# Design review: a nanobody against a BrnT family toxin

The target is a BrnT family toxin from Desulfovibrionaceae.

Target sequence: MRFAWDEDKNTSNFYKHGLWLEDAWAVFQGPMTIRVDDRRDYGETRYVALGCLENTIVFLAYALRDGAVRVISMRRANKAERKIYEAEAQV

Starting nanobody, numbered sequentially and not by an antibody scheme: QVQLQESGGGLVQPGGSLRLSCAASGSTISSYALGWYRQAPGKQRELVAAIISERKLYYADSVKGRFTISRDNAKNTVYLQMNSLKPEDTAVYYCTAMNRAERLLYWGQGTQVTVSS

All structures and binding effects here are computed predictions, not experimental measurements.

## 1. Positions 33 and 35

The variant with glycine in place of the binder's Ala33 and asparagine in place of Gly35 shows a large loss of predicted affinity. In the starting design, which serves as the baseline, Ala33 rests against the target's Tyr15 and hydrogen-bonds to it through the backbone, while Gly35 only grazes it. The variant cannot be placed reliably. Removing a methyl group, crowding the tyrosine, or both may be responsible.

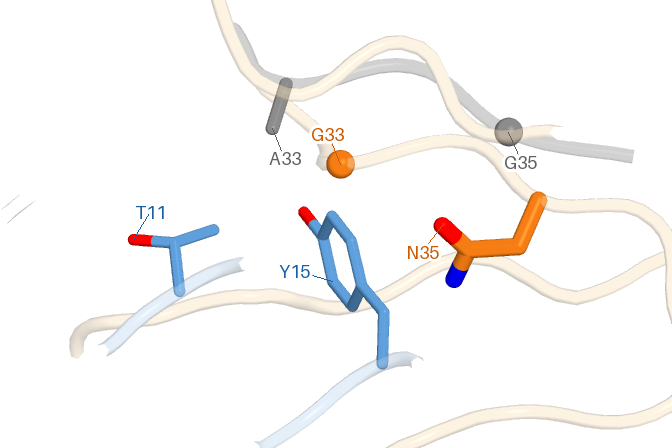
Glycine at 33 and asparagine at 35 are shown near the target's Thr11 and Tyr15, with old side chains gray, new ones orange and target residues blue. In every panel, a dashed line is a polar contact in that particular model; the discussion ignores those that don't recur across predictions.

## 2. Position 35

With tryptophan in place of Gly35, the nanobody is predicted to be a far weaker binder than the baseline. No dependable binding arrangement emerges. Glycine's faint contact with the target's Tyr15 probably does not signal a cavity large enough for an indole ring.

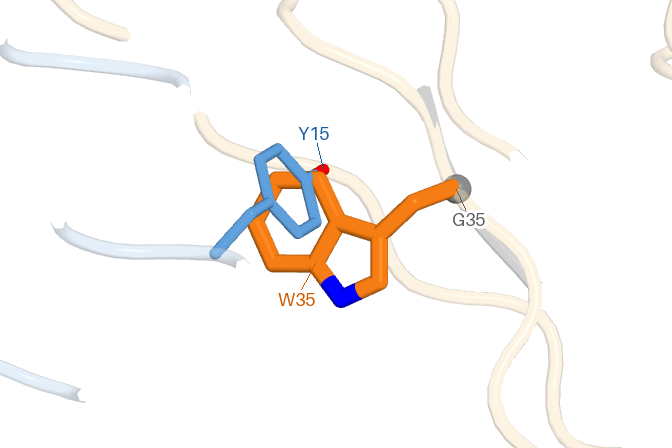
Tryptophan at 35 is laid onto the baseline's pose beside the target's Tyr15.

## 3. Position 105

Should arginine be adopted in place of Leu105, the target is expected to be held far more weakly. This CDR3 leucine lies against the target's Phe14 and Tyr15. The arginine's contacts are uncertain, but a long, charged side chain is plausibly a poor substitute for a compact hydrocarbon over two aromatic rings.

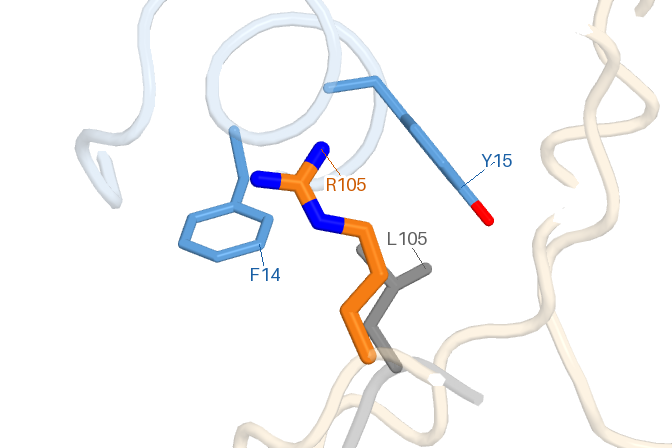
Arginine at 105 is shown with the target's Phe14 and Tyr15.

## 4. Positions 58 and 103

There is reason to expect that methionine in place of Tyr58, with phenylalanine in place of Arg103, makes binding much weaker. In the baseline, Tyr58 leans on the target's Lys16. Arg103 forms salt bridges with the target's Glu7 and Glu22 and also lies against Trp20.

The variant has no trustworthy pose. Phenylalanine cannot pair with acidic groups, which offers one explanation, although the effects of the two changes cannot be separated.

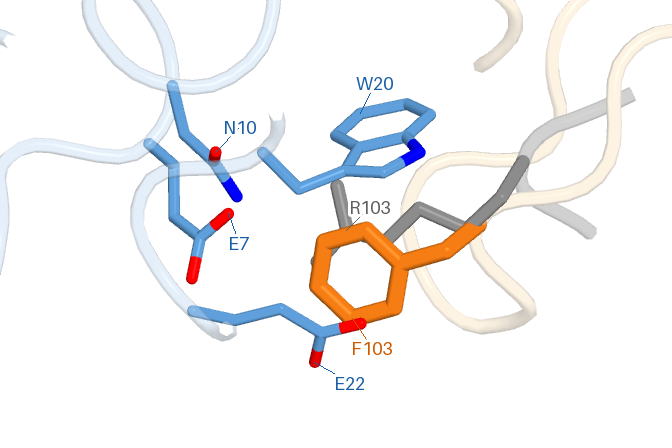
Phenylalanine at 103 is shown with the target's Glu7, Asn10, Trp20 and Glu22.

## 5. Positions 98 and 100

Introduced into the binder, leucine in place of Met98 and lysine in place of Arg100 give an improved predicted affinity. Both are carried into the new baseline.

Leu98 keeps methionine's contacts with the target's Phe14, Tyr15 and Trp20. Arg100 pairs with the target's Asp8 and hydrogen-bonds to the Glu7 backbone, whereas Lys100 forms a salt bridge with Glu7 and reaches Trp20, keeping the hydrogen bond to Thr11. The binder's Arg103, in turn, trades the target's Glu7 for Asp23. The gain may come from this redistribution of charge pairs, from leucine's lower flexibility, or from both.

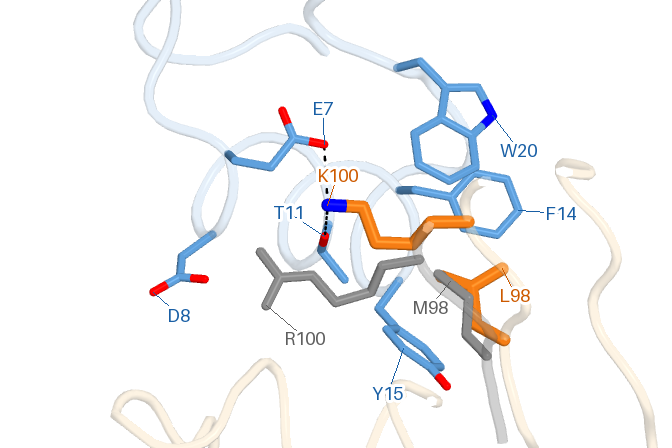
Leucine at 98 and lysine at 100 are shown with the target's Glu7, Asp8, Thr11, Phe14, Tyr15 and Trp20.

## 6. Positions 33 and 98

For the modelled complex, threonine in place of Ala33 with aspartate in place of Leu98 is a strongly affinity-reducing combination. Both baseline residues touch the target's Tyr15, and Leu98 also meets its Phe14 and Trp20. The variant's placement is unresolved. Burying a carboxylate among aromatic rings is likely to be costly, and the branched threonine may add strain.

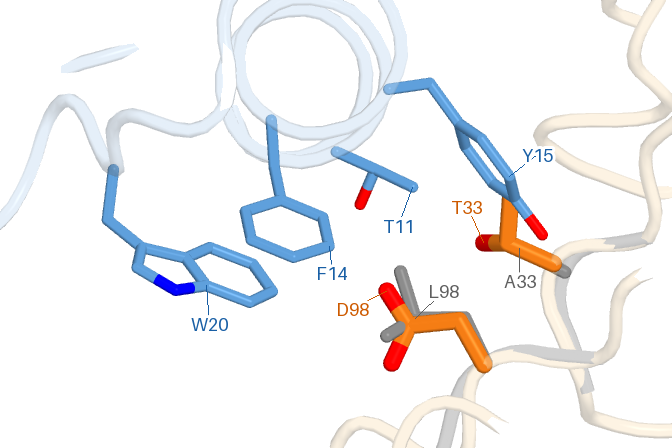
Threonine at 33 and aspartate at 98 are laid onto the baseline's pose with the target's Thr11, Phe14, Tyr15 and Trp20.

## 7. Positions 100 and 103

Asparagine in place of Lys100, with tyrosine in place of Arg103, leads to a loss of predicted affinity. Between them, the baseline residues make salt bridges to the target's Glu7, Glu22 and Asp23, and both contact Trp20. No reliable pose shows what the replacements do. Each can form hydrogen bonds, but being neutral, they presumably complement this acidic surface less well.

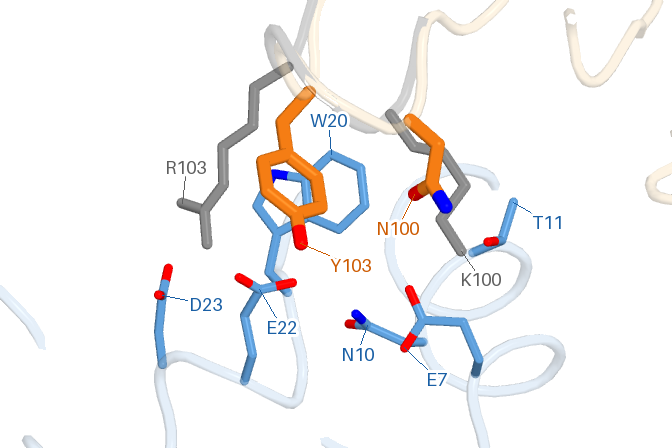
Asparagine at 100 and tyrosine at 103 are laid onto the baseline's pose near the target's Glu7, Thr11, Trp20, Glu22 and Asp23.

## 8. Position 35

Threonine in place of Gly35 makes a far weaker predicted binder than the baseline. The model does not settle on a complex. Threonine is much smaller than tryptophan, but it branches close to the backbone, and the result suggests that even this bulk is too much beside the target's Tyr15.

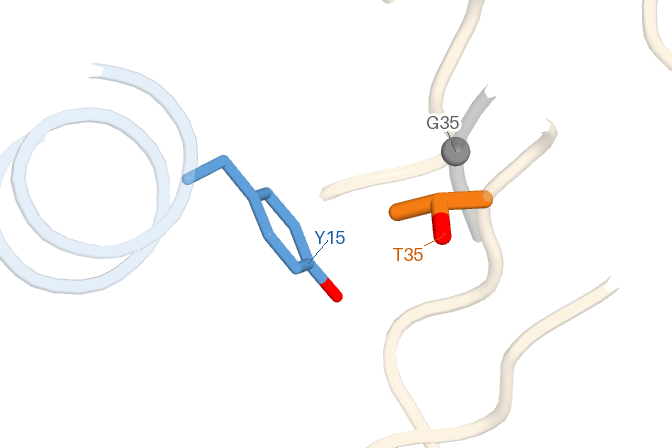
Threonine at 35 is shown beside the target's Tyr15.

## 9. Position 103

If leucine is adopted in place of Arg103, the predicted hold on the target becomes much weaker. Arginine lies against the target's Trp20 while pairing with Glu22 and Asp23. Leucine could in principle cover the ring, though its contacts cannot be established. This change isolates position 103 and suggests that hydrophobic contact cannot replace arginine's charge and reach.

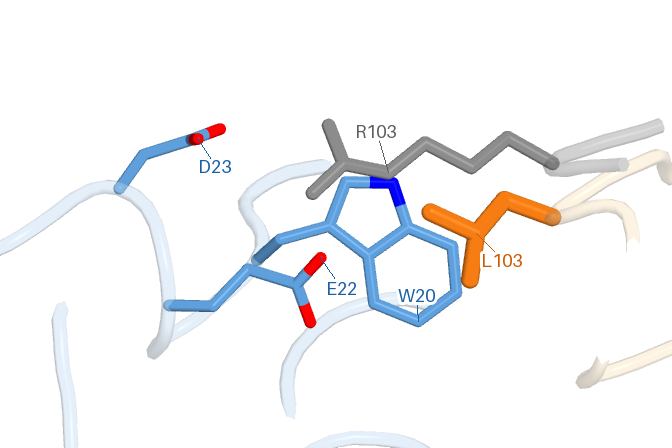
Leucine at 103 is shown with the target's Trp20, Glu22 and Asp23.

## 10. Position 35

Aspartate in place of Gly35 can be expected to weaken binding greatly. No credible bound arrangement is found. Where glycine leaves room beside the target's Tyr15, aspartate adds both volume and charge, so crowding may be compounded by the cost of stripping water from a carboxylate.

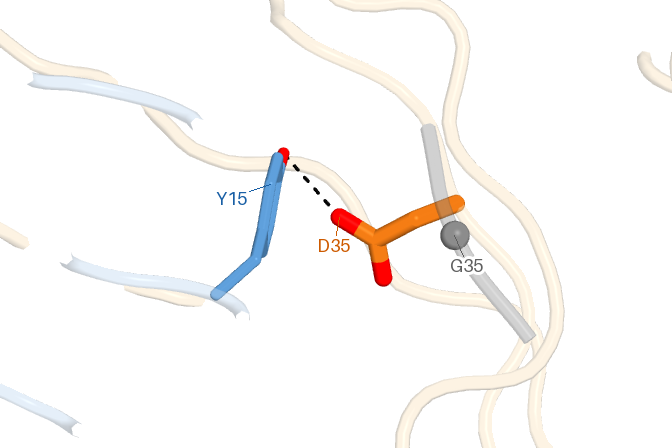
Aspartate at 35 is shown beside the target's Tyr15.

## 11. Positions 52 and 56

Introduced together, serine in place of Ile52 and tyrosine in place of Lys56 severely compromise predicted affinity. In CDR2, Ile52 spans the target's Asp8, Thr11, Ser12 and Tyr15 along one helix face, and Lys56 touches Asp8. The new contacts are uncertain. Serine seems too small and polar to cover that stretch, but the tyrosine may share the blame.

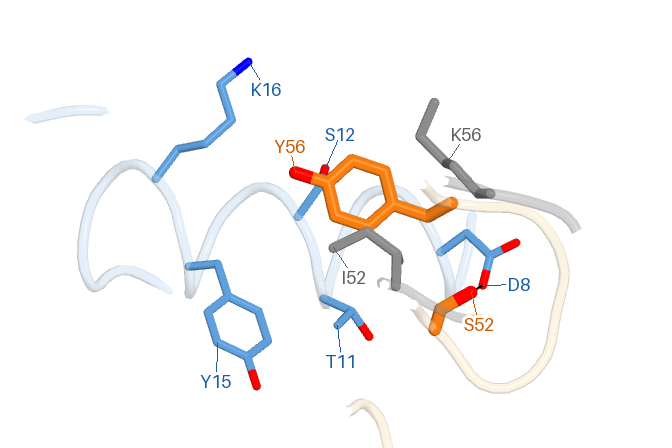
Serine at 52 and tyrosine at 56 are shown with the target's Asp8, Thr11, Ser12, Tyr15 and Lys16.

## 12. Positions 32 and 55

In the computed complex, lysine in place of Tyr32 with glycine in place of Arg55 is roughly affinity-neutral, and neither is carried forward. Position 32 makes no lasting target contact with either side chain. Gly55 gives up arginine's salt bridge to the target's Asp8. The binder's Thr96 also loses its hydrogen bond to the target's Tyr15, and Lys100 loses touch with the target's Thr11. These losses do not explain an even result, unless the contacts contribute little.

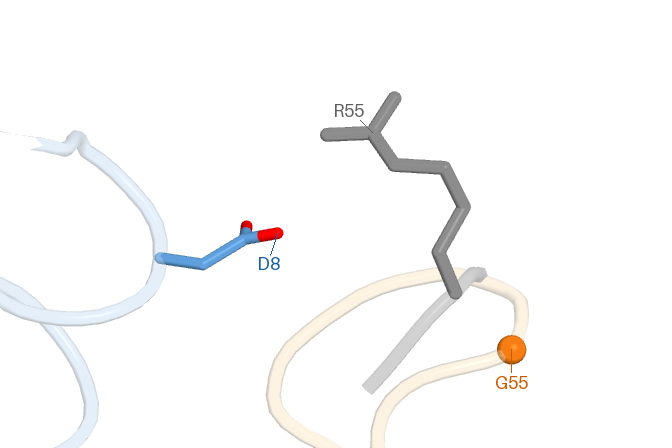
Glycine in place of Arg55 is shown with the target's Asp8.

## 13. Positions 97 and 100

The variant with valine in place of Ala97 and tyrosine in place of Lys100 shows a large drop in predicted affinity. Ala97 only brushes the target's Tyr15, whereas Lys100 engages its Glu7, Thr11 and Trp20. Without a dependable pose, the cause stays open: tyrosine cannot keep the salt bridge to Glu7, and valine may disturb the base of CDR3.

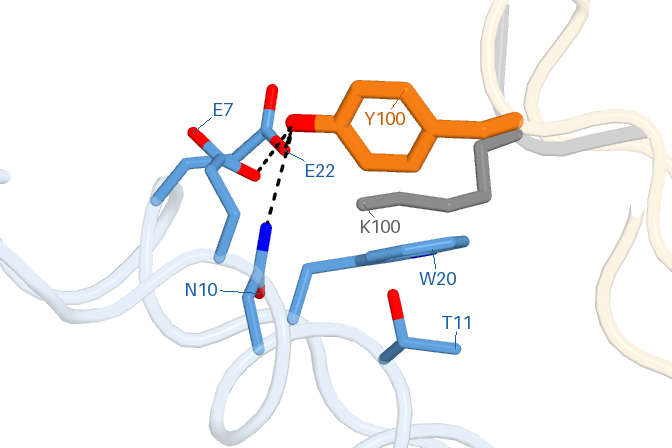
Tyrosine at 100 is shown with the target's Glu7, Asn10, Thr11, Trp20 and Glu22.

## 14. Positions 34 and 35

With phenylalanine in place of Leu34 and serine in place of Gly35, the nanobody is a weaker predicted binder than the baseline. Position 34 remains marginal to the target's Tyr15. The binder's Ser35 and Ala50 now press against that tyrosine, but its Tyr37 and Thr96 lose their hydrogen bonds to it, and Tyr37 loses its packing too.

Even a small side chain at 35 may shift how the ring is seated. That reading fits the other variants at this position, although Phe34 could also contribute.

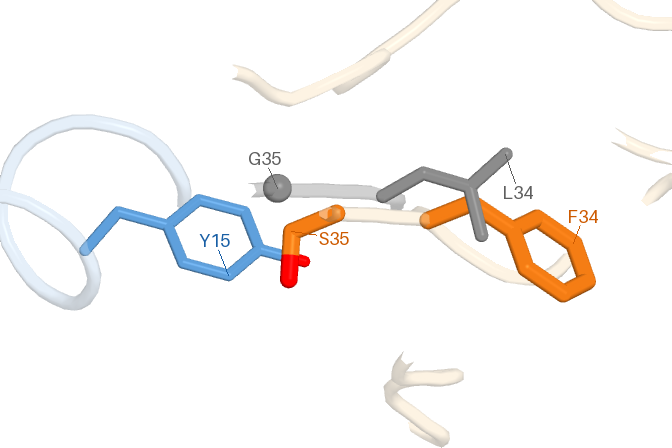
Phenylalanine at 34 and serine at 35 are shown with the target's Tyr15.

## 15. Positions 28 and 33

Should serine be adopted in place of Thr28 and proline in place of Ala33, the target is predicted to be held more tightly. Both changes join the baseline.

Position 28 has no persistent target contact before or after. Pro33 extends alanine's packing on the target's Tyr15 to Thr11, and the binder's Ala50 also meets Tyr15. Hydrogen bonds to that tyrosine from binder positions 33, 37 and 96 are not seen in this model, nor is Lys100's packing against the target's Thr11. Proline may compensate by covering more of the helix and stiffening CDR1, but its effect is not isolated from that of Ser28.

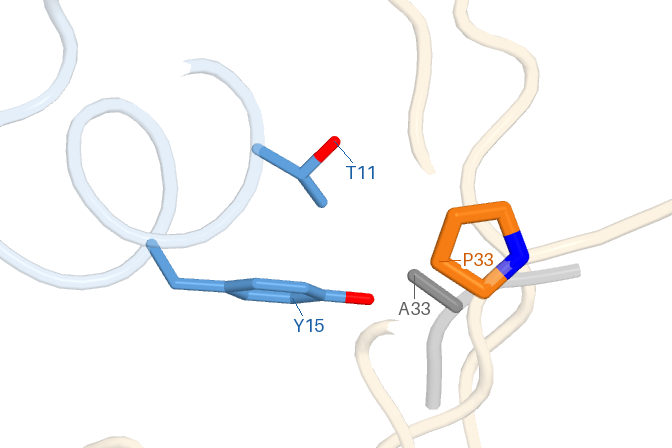
Proline at 33 is shown with the target's Thr11 and Tyr15.

## 16. Positions 56 and 98

There is reason to expect much weaker binding with asparagine in place of Lys56 and phenylalanine in place of Leu98. Lys56 rests on the target's Asp8, and Leu98 fits among its Phe14, Tyr15 and Trp20. The variant cannot be positioned with confidence. Phenylalanine is hydrophobic but may be too broad and rigid for this site, and a cost from Asn56 cannot be excluded.

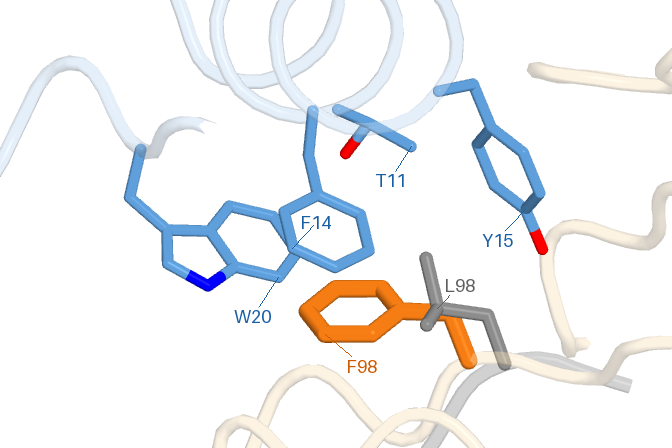
Phenylalanine at 98 is shown with the target's Thr11, Phe14, Tyr15 and Trp20.

## 17. Position 52

Introduced alone, tyrosine in place of Ile52 leaves predicted affinity badly compromised. Isoleucine sits against the target's Asp8, Thr11, Ser12 and Tyr15, and no convincing complex forms with tyrosine. Taken with the earlier serine-containing variant, this suggests that the helix face suits an aliphatic side chain of intermediate size.

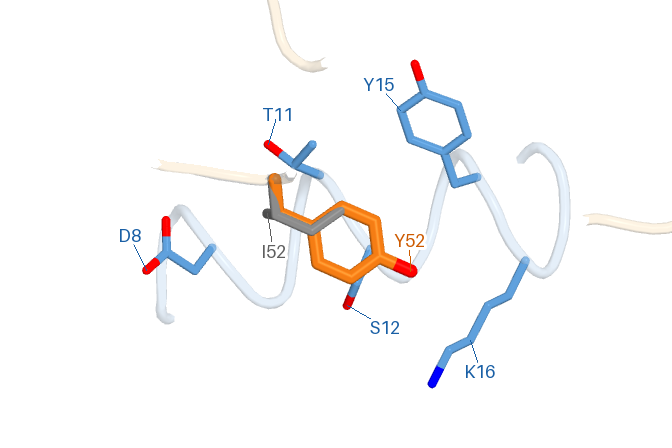
Tyrosine at 52 is shown with the target's Asp8, Thr11, Ser12, Tyr15 and Lys16.

## 18. Position 58

For the modelled complex, aspartate in place of Tyr58 is an affinity-enhancing change, and it enters the baseline. Tyrosine's packing against the target's Lys16 gives way to a hydrogen bond with its Ser12. The binder's Tyr37 regains its hydrogen bond to the backbone of the target's Tyr15, and the binder's Leu105 picks up packing against that residue.

A short polar side chain may let the helix settle more favorably. Attraction to Lys16 is also conceivable, but no salt bridge is seen.

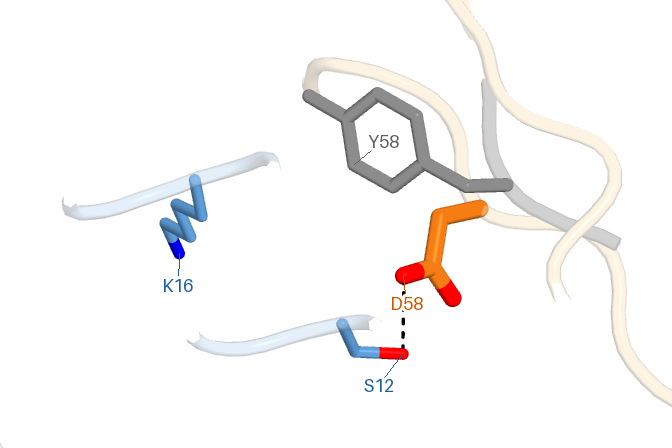
Aspartate at 58 is shown with the target's Ser12 and Lys16.

## 19. Position 55

Threonine in place of Arg55 gives about the same predicted affinity, and the baseline keeps arginine. In this baseline Arg55 has no stable target contact, and threonine only skims the target's Asp8. As with the glycine-containing variant, the position appears to matter little.

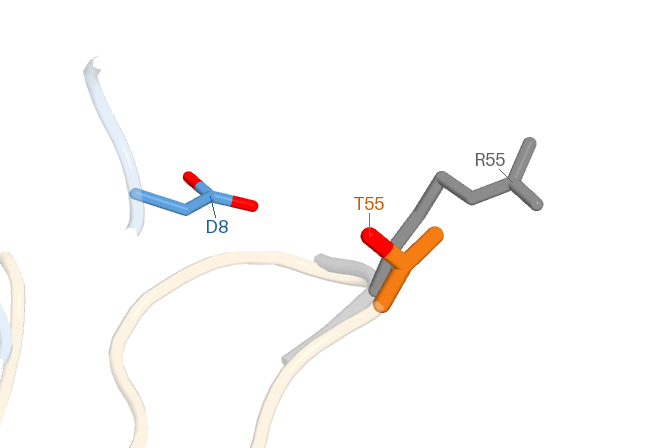
Threonine at 55 is shown with the target's Asp8.

## The resulting design and what the target favors

The best design is variant 18, which carries Ser28, Pro33, Asp58, Leu98 and Lys100. It is predicted to bind far better than the starting nanobody, with moderate confidence in the modelled interface.

Final sequence: QVQLQESGGGLVQPGGSLRLSCAASGSSISSYPLGWYRQAPGKQRELVAAIISERKLDYADSVKGRFTISRDNAKNTVYLQMNSLKPEDTAVYYCTALNKAERLLYWGQGTQVTVSS

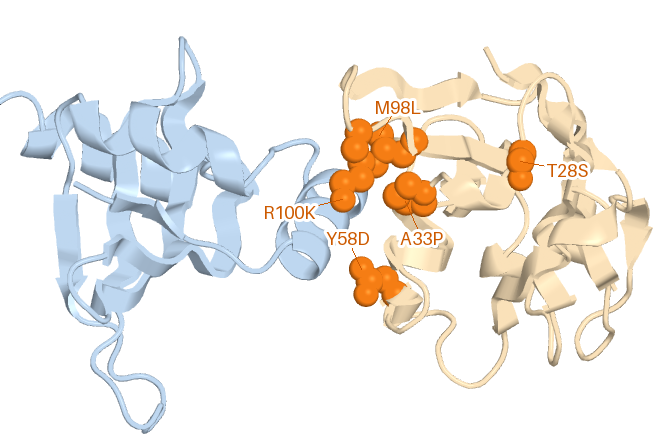
The final complex is shown with the target pale blue, the binder pale orange and the side chains that differ from the start as orange spheres.

The predictions favor a close, largely nonpolar enclosure for the target's Tyr15, built from the binder's Pro33, Tyr37, Leu47, Ala50, Ile52, Leu98 and Leu105. In the final model, Tyr37 and the Pro33 backbone also hydrogen-bond to it. Medium-sized aliphatic side chains suit positions 52, 98 and 105, with Leu98 also covering the target's Phe14 and Trp20. Position 35 is best left as glycine, since every variant with a side chain there fares worse.

Around this core, the predictions favor long, positively charged side chains: lysine at 100 for the target's Glu7, and arginine at 103 for its Glu22 and Asp23, both also lying against Trp20. Short polar groups complete the interface, with the binder's Asp58 bonding to the target's Ser12 and its Ser53, never varied, to the target's Asp8. Position 55 appears tolerant.

The clearest things to avoid are added bulk at 35, tyrosine at 52, loss of arginine's charge at 103 and arginine at 105. On the less direct evidence of paired changes, the predictions also disfavor serine at 52, an acidic or aromatic residue at 98, and a neutral residue at 100.